# Designing a nanobody against a Rotaria WWE domain-containing protein

The target was a WWE domain-containing protein from unclassified Rotaria.

Target sequence: MSGNPQWFWNASSDPFSKSEPPTWTPYSLADNAKIESAFQKGDTKVQLGNYVIHIRDHMQVNQNDFTRQRPIKRVE

Starting nanobody, numbered sequentially along the chain: QVQLQESGGGLVQAGGSLRLSCAASGRAVSEFAMGWYRQAPGKERELVATIGRGGIAFYADSVRGRFTIARDNAKNTVYLQMNSLNPEDTAVYYCNAKKYLGGRSSSEEYWGQGTQVTVSS

Here is the predicted structure of the unmutated complex.
């Protein structure tokens, strides 16, 4: 039943706000497959265009501005 | 409004170490992506290290493996541990705080006044 896990990223304007609820946005089919494949292989990172996914840290990082970081999560 | 105060700079011989501190007041460092930048005379200010609100740190290639950025939320302070210093690290070091509010660029940005680091051969 959980043969196709889905990864999400927090699209909130302030993704670390204690008062703003998170906006969990699913990755595209292609990007989700890349993240899941890297996760299953035990990789620590995967590149998605201008972003790097830090898999164990559950964080998406913008390569054009390293200070821009957003939580991610995996739902089975 | 946040105020940033750097300390820990000074004169050190090549190969030595220094630890810079950036004490914040007014707001918590946990609200911001924190960073250290440096500017040598006649050069543009350049990134040294950043640590995002998610805790992922990044370093300029010239300092990777020698410098470590760390955030201590309890002390409301950000540190830059600088090891194996060489004369090319001589610069004024600035603490920076950035917070993004939905855009592609920082919506809030604050700078400290800087602390001088001088590395003699």
């Amino acid at each position: 039943m959980s043969g196709n896990p889905q990864w999400f990223w927090n699209a909130s304007s302030d993704p670390f706000s204690k008062s703003e609820p998170p906006t969990w946005t699913p990755y595209s089919l292609a990007d989700n497959a890349k993240i899941e494949s890297a996760f299953q292989k035990g990789d620590t990172k995967v590149q998605l265009g201008n972003y790097v996914i830090h898999i164990r840290d559950h964080m998406q990082v913008n390569q054009n501005d390293f200070t821009r970081q957003r939580p991610i999560k995996r739902v089975e | 409004q946040v105020q940033l105060q750097e300390s820990g700079g000074g004169l050190v011989q090549a190969g030595g170490s220094l630890r810079l501190s950036c004490a914040a007041s007014g707001r918590a460092v946990s609200e911001f992506a924190m960073g250290w930048y440096r500017q040598a005379p006649g050069k543009e200010r350049e990134l040294v290290a950043t640590i995002g609100r998610g805790g992922i740190a990044f370093y300029a290639d010239s300092v990777r493996g020698r410098f470590t950025i760390a955030r201590d939320n309890a002390k409301n302070t950000v540190y830059l541990q600088m090891n194996s210093l060489n004369p090319e690290d001589t610069a004024v070091y600035y603490c920076n705080a950035k917070k993004y509010l939905g855009g592609r660029s920082s919506s809030e940005e604050y700078w400290g006044q800087g602390t001088q680091v001088t590395v003699s051969s």

All structures and outcomes described here were computed, and none was tested at the bench.

## The CDR2 and CDR3 loops

The first design, with tyrosine in place of Gly52 in CDR2 and valine in place of Gly102 in CDR3, badly underperformed the starting nanobody in silico. Gly52 had grazed the target's Thr67 and Gln69, while Gly102 had hydrogen-bonded, backbone to backbone, with target Ser13. No reliable complex emerged; either larger side chain may have crowded its site.

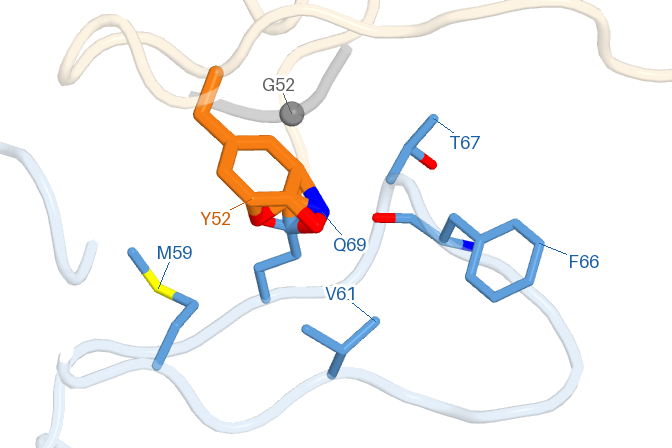
Tyrosine (orange) in place of Gly52 (gray), with target residues including Phe66, Thr67 and Gln69 in blue. The close-ups each come from a single predicted structure, whose polar contacts are dashed; the discussion ignores those that don't recur across predictions.

Glutamine in place of both Gly55 and Ile56 in CDR2 was predicted to diminish binding sharply. Gly55 had only brushed the target, but Ile56 had rested against target Asp57, Met59, Val61 and Gln69. The variant could not be placed with confidence, possibly because a polar amide suited that partly hydrophobic patch poorly.

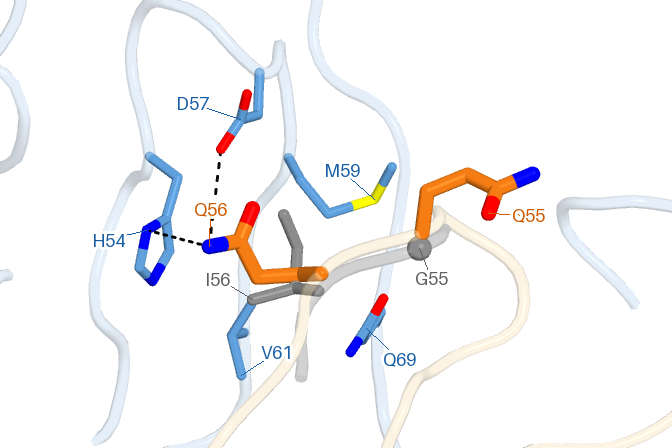
Glutamine in place of Gly55 and Ile56, near target Met59, Val61 and Gln69.

With tyrosine in place of Lys99 and alanine in place of Gly102, both in CDR3, the modelled interface improved, and this design became the current lead. Tyr99 traded lysine's salt bridge to target Asp14 for a hydrogen bond and packing, and the binder's Leu101 also settled against Asp14. Ala102 kept the backbone bond to target Ser13. The added packing may have outweighed the lost charge pair.

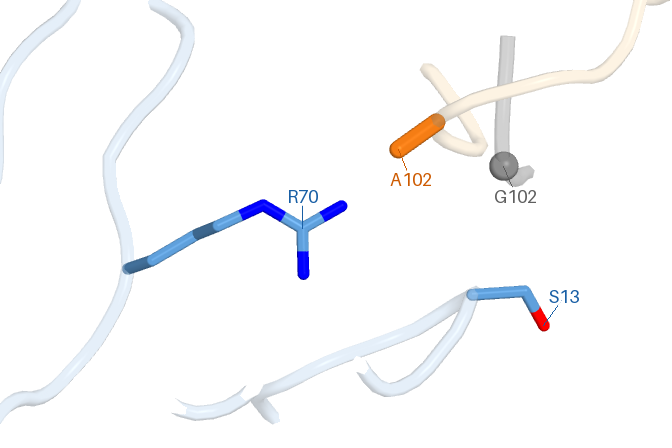
Alanine in place of Gly102, with target Ser13 and Arg70.

Tyrosine in place of Gly55 and glutamine in place of Tyr100 left predicted binding about level, and neither was kept. Position 55 still bonded to target Gln69 through its backbone, which needs no particular side chain, and position 100 still leaned on target Arg68.

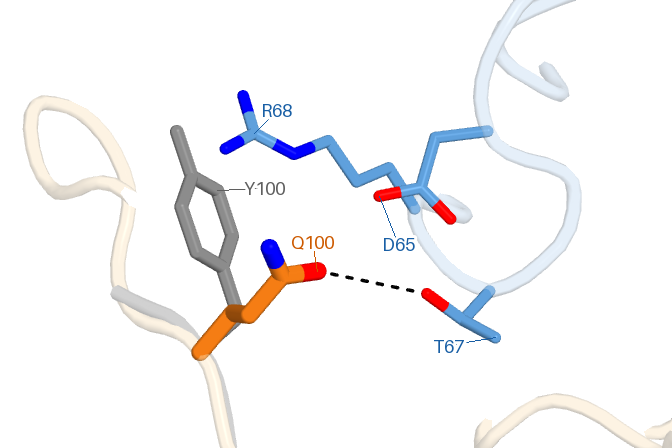
Glutamine in place of Tyr100, with target Asp65, Thr67 and Arg68.

## Around the target's Ser13 and Asp14

Serine in place of Arg53 in CDR2 made the modelled interface deteriorate severely. Arginine had formed a salt bridge with target Asp14 and lain against target Phe16. Serine lacks both the charge and the reach, which probably explains why no convincing binding mode remained.

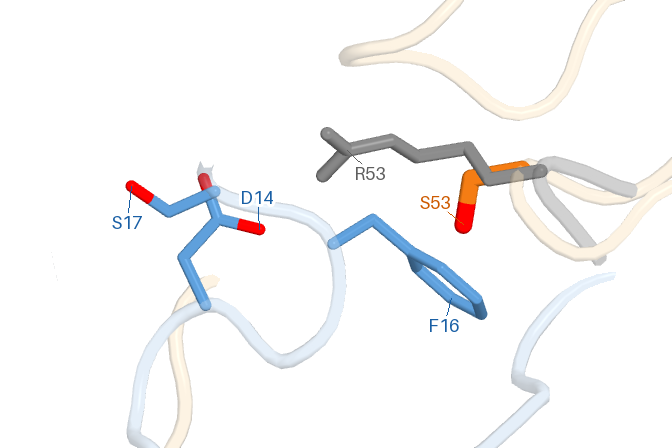
Serine in place of Arg53, with target Asp14, Phe16 and Ser17.

A design with asparagine in place of Leu101 outperformed the current lead in silico and succeeded it. Packing at this position moved from the target's Asp14 to its Ser13. A small amide plausibly suited this polar loop better than a greasy leucine.

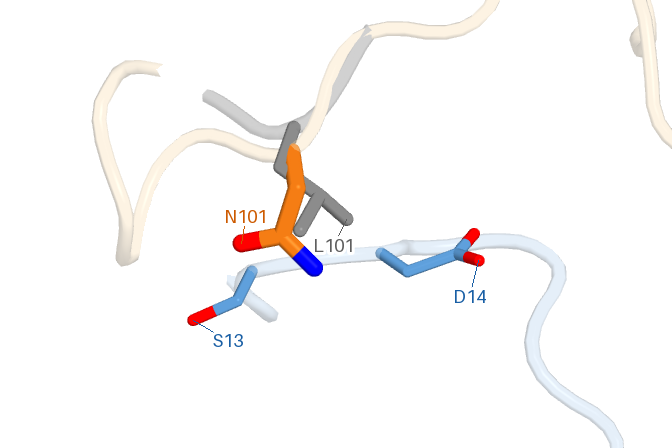
Asparagine in place of Leu101, beside target Ser13 and Asp14.

Glutamine in place of Lys98, with arginine in place of Gly103, was predicted to diminish binding. Position 98 stayed in glancing contact with target Thr67. Arg103 pressed against target Ser13, but glycine's backbone hydrogen bond there was gone, as was the packing from the binder's Asn101. Those losses may have mattered, though the two CDR3 replacements could not be separated.

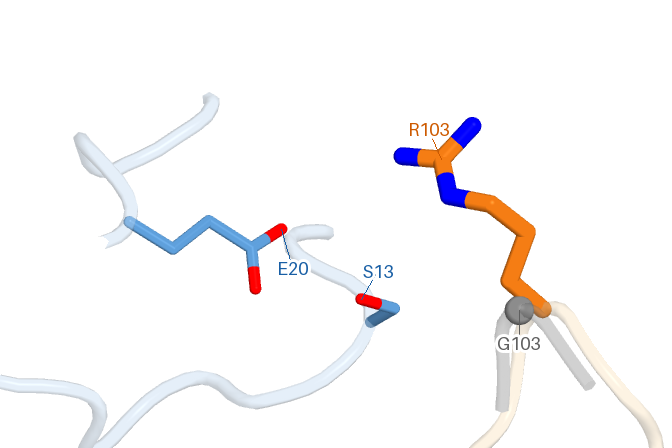
Arginine in place of Gly103, with target Ser13 and Glu20.

Lysine in place of Gly55, histidine in place of Tyr100 and arginine in place of Gly103 together roughly matched the current lead in silico and were not adopted. Lys55 preserved the backbone bond to target Gln69. His100 added a hydrogen bond to target Arg68, while Arg103 lost the one to target Ser13, so gain and loss may have cancelled.

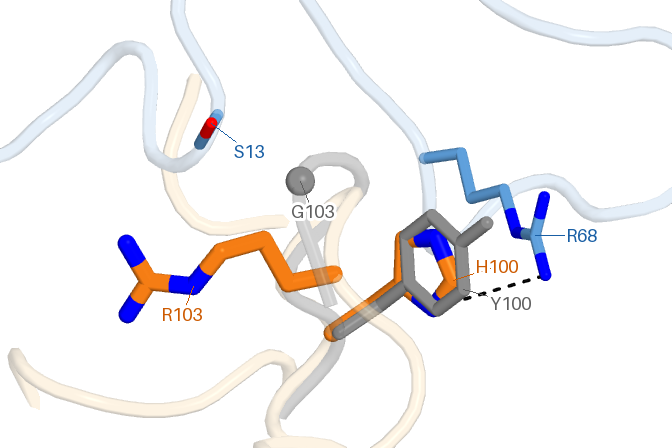
Histidine in place of Tyr100 and arginine in place of Gly103, with target Ser13 and Arg68.

With aspartate in place of Asn101, the modelled interface deteriorated. Both residues sat against target Ser13, so the contacts offered no explanation. Since their shapes are so alike, repulsion between the new carboxylate and nearby target Asp14 is a reasonable guess.

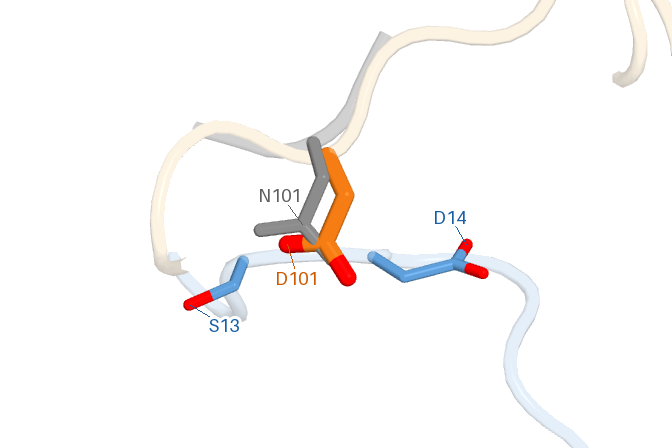
Aspartate in place of Asn101, beside target Ser13 and Asp14.

## The periphery and the target's Thr67

Threonine in place of Ala28 in CDR1 made essentially no difference to predicted binding and was dropped. Neither residue made lasting contact with the target.

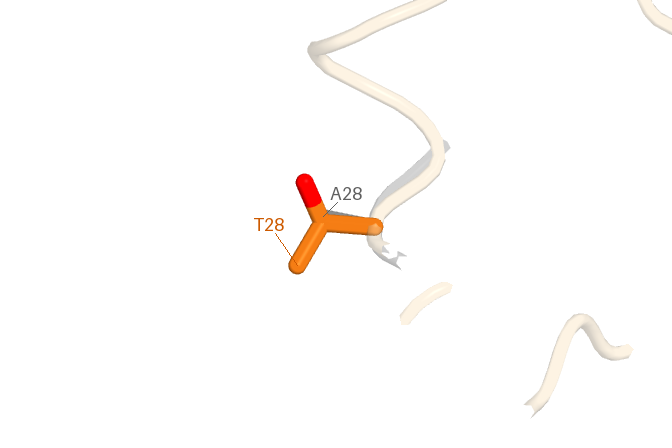
Threonine in place of the binder's Ala28.

The design with threonine in place of Ala33 in CDR1 and tryptophan in place of Thr50 in CDR2 underperformed by a wide margin in silico. Position 33 still met target Thr67, Trp50 packed against target Phe66 and Thr67 where threonine had only skimmed them, and the binder's Ile56 reached target His54. These contacts did not explain the drop, although the extra bulk may have strained the fit.

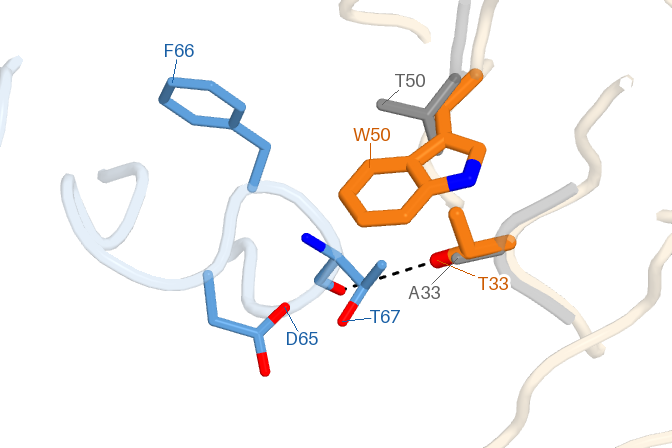
Tryptophan in place of Thr50 and threonine in place of Ala33, with target Asp65, Phe66 and Thr67.

Proline in place of both Ser105 and Ser107 in CDR3 was predicted to diminish binding. Neither serine had steadily engaged the target, and of the prolines only Pro105 grazed it, at Arg68. Yet the binder's Tyr100 gained hydrogen bonds to target Asp65 and Thr67, while Tyr99 lost its bond to target Asp14, and Asn101 and Ala102 lost their hold on target Ser13. Proline restricts the backbone, so the loop had probably shifted.

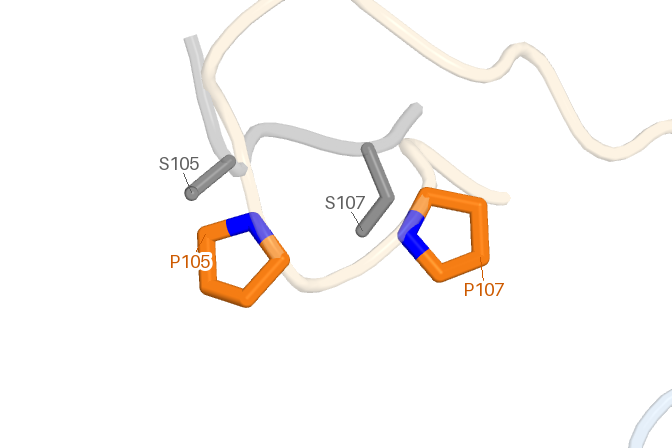
Proline in place of Ser105 and Ser107, with the old binder laid onto the new pose.

## The target's Gln69 strand and Ser13 loop

Glutamate in place of Gly52, with leucine in place of Ile56, caused the modelled interface to deteriorate drastically. No trustworthy pose remained to inspect. A carboxylate may have fitted poorly where glycine skirted target Thr67 and Gln69, or leucine may have spoiled isoleucine's fit on target Met59 and Val61.

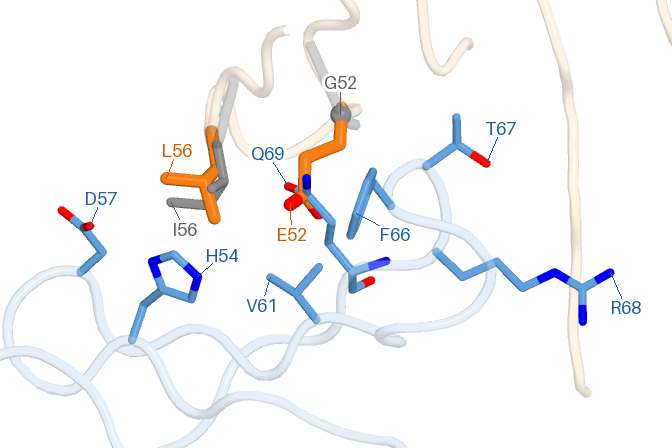
Leucine in place of Ile56 and glutamate in place of Gly52, laid onto the earlier design's pose near target Val61, Thr67 and Gln69.

Lysine in place of Gly55, histidine in place of Tyr100 and proline in place of Ser107 were together predicted to boost binding, and all entered the current lead. His100 kept the packing on target Arg68 and added packing and a hydrogen bond at target Thr67, whose hydroxyl is a natural partner for imidazole. Lys55 lost the backbone bond to target Gln69, while Ile56 gained contact with target His54. Pro107 had no steady contact, but it may have helped shape CDR3, since the other two replacements had brought no gain alongside Arg103.

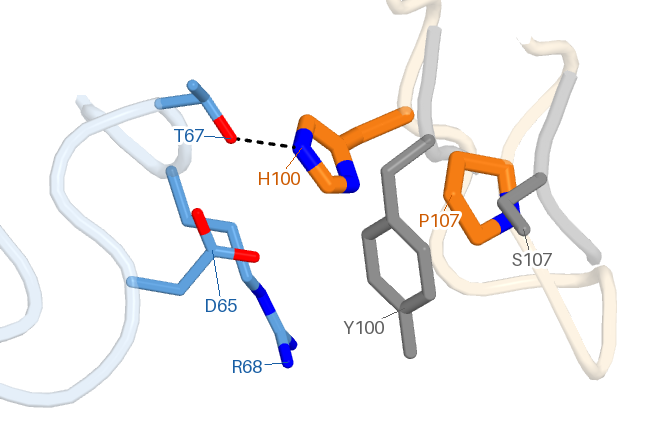
Histidine in place of Tyr100 and proline in place of Ser107, with target Asp65, Thr67 and Arg68.

With isoleucine in place of Ala57 in CDR2 and arginine in place of Gly103, the next design outperformed in silico and became the current lead. Position 57 had no stable target contact before or after. Arg103 packed against target Ser13 and hydrogen-bonded to it, where glycine had by then only brushed it. Arginine had not made that bond in earlier designs, so any benefit seemed to depend on context, and Ile57 may have contributed indirectly.

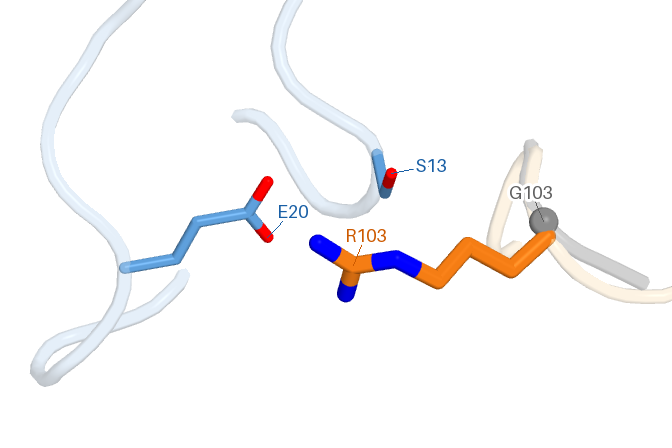
Arginine in place of Gly103, near target Ser13 and Glu20.

Leucine in place of Ile56 and proline in place of Ala102 were predicted to diminish binding greatly. Leucine kept most of isoleucine's contacts but missed target Val61. Proline, which has no amide hydrogen, still touched target Ser13 but lost the backbone bond. The binder also lost Thr50's packing on target Thr67 and the backbone bonds from Gly54 and Lys55 to target Gln69. Either replacement could have been responsible.

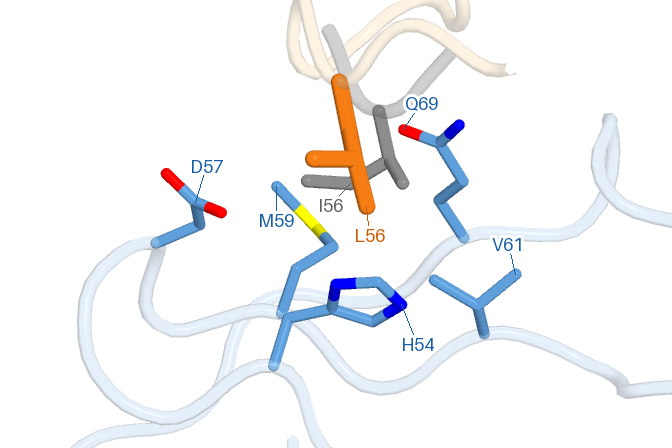
Leucine in place of Ile56, with target His54, Asp57, Met59, Val61 and Gln69.

Lysine in place of Arg53, with arginine in place of Ile56, underperformed heavily in silico. Lys53 retained the contacts with target Asp14 and Phe16. Arg56 gained a salt bridge to target Asp57 and a hydrogen bond to target His54, but left target Met59 and Val61. The binder's Phe58 picked up Val61, while Lys55 lost its backbone bond to target Gln69. The new polar contacts may have been poor compensation for isoleucine's hydrophobic fit.

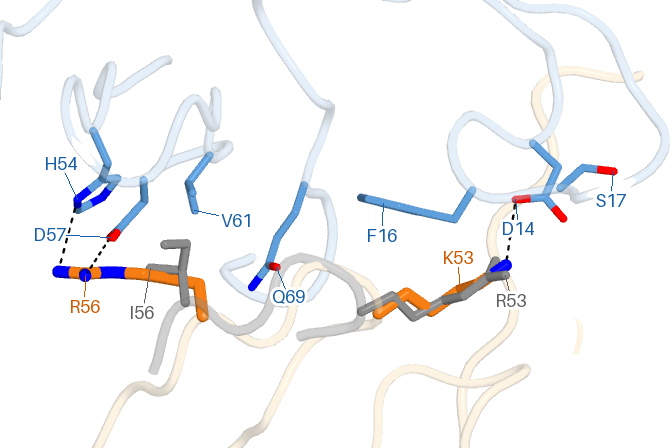
Arginine in place of Ile56 and lysine in place of Arg53, with target Asp14, Phe16, His54 and Asp57.

## The interface as a whole

The best design, which far outperformed the start in silico, was the one that added Ile57 and Arg103. It also carried Lys55, Tyr99, His100, Asn101, Ala102 and Pro107.

Final nanobody: QVQLQESGGGLVQAGGSLRLSCAASGRAVSEFAMGWYRQAPGKERELVATIGRGKIIFYADSVRGRFTIARDNAKNTVYLQMNSLNPEDTAVYYCNAKYHNARRSSPEEYWGQGTQVTVSS

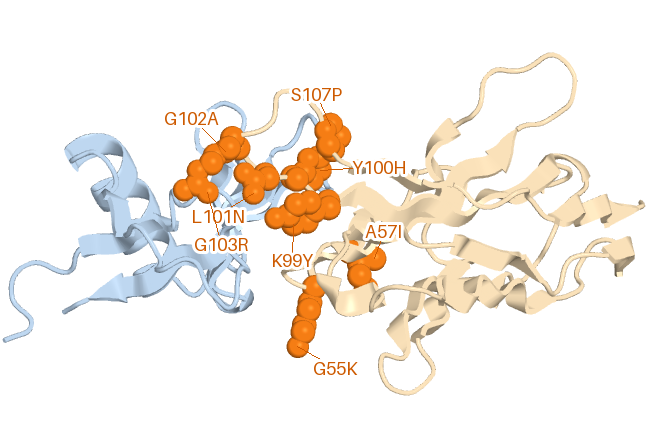
The final complex, with the target pale blue, the binder pale orange and side chains that differ from the start as orange spheres.

In CDR2, the predictions favored a long, positive Arg53 against the target's Asp14 and Phe16, and a branched, hydrophobic Ile56 on its Met59 and Val61. Backbone bonds from positions 54 to 56 held target Gln69, while the binder's Phe58 and framework Leu47 covered target Phe66. Every design that replaced Ile56 or enlarged Gly52, Ala33 or Thr50 fared far worse, although those replacements always came in pairs.

The gains all involved CDR3. There the predictions favored rings able to hydrogen-bond, with Tyr99 at target Asp14 and His100 at target Thr67 and Arg68. Around target Ser13 they favored a neutral, polar residue at 101, a small residue preserving the backbone bond at 102 and, in the final context, arginine at 103. They argued against aspartate at 101 and, less directly, proline at 102 or 105.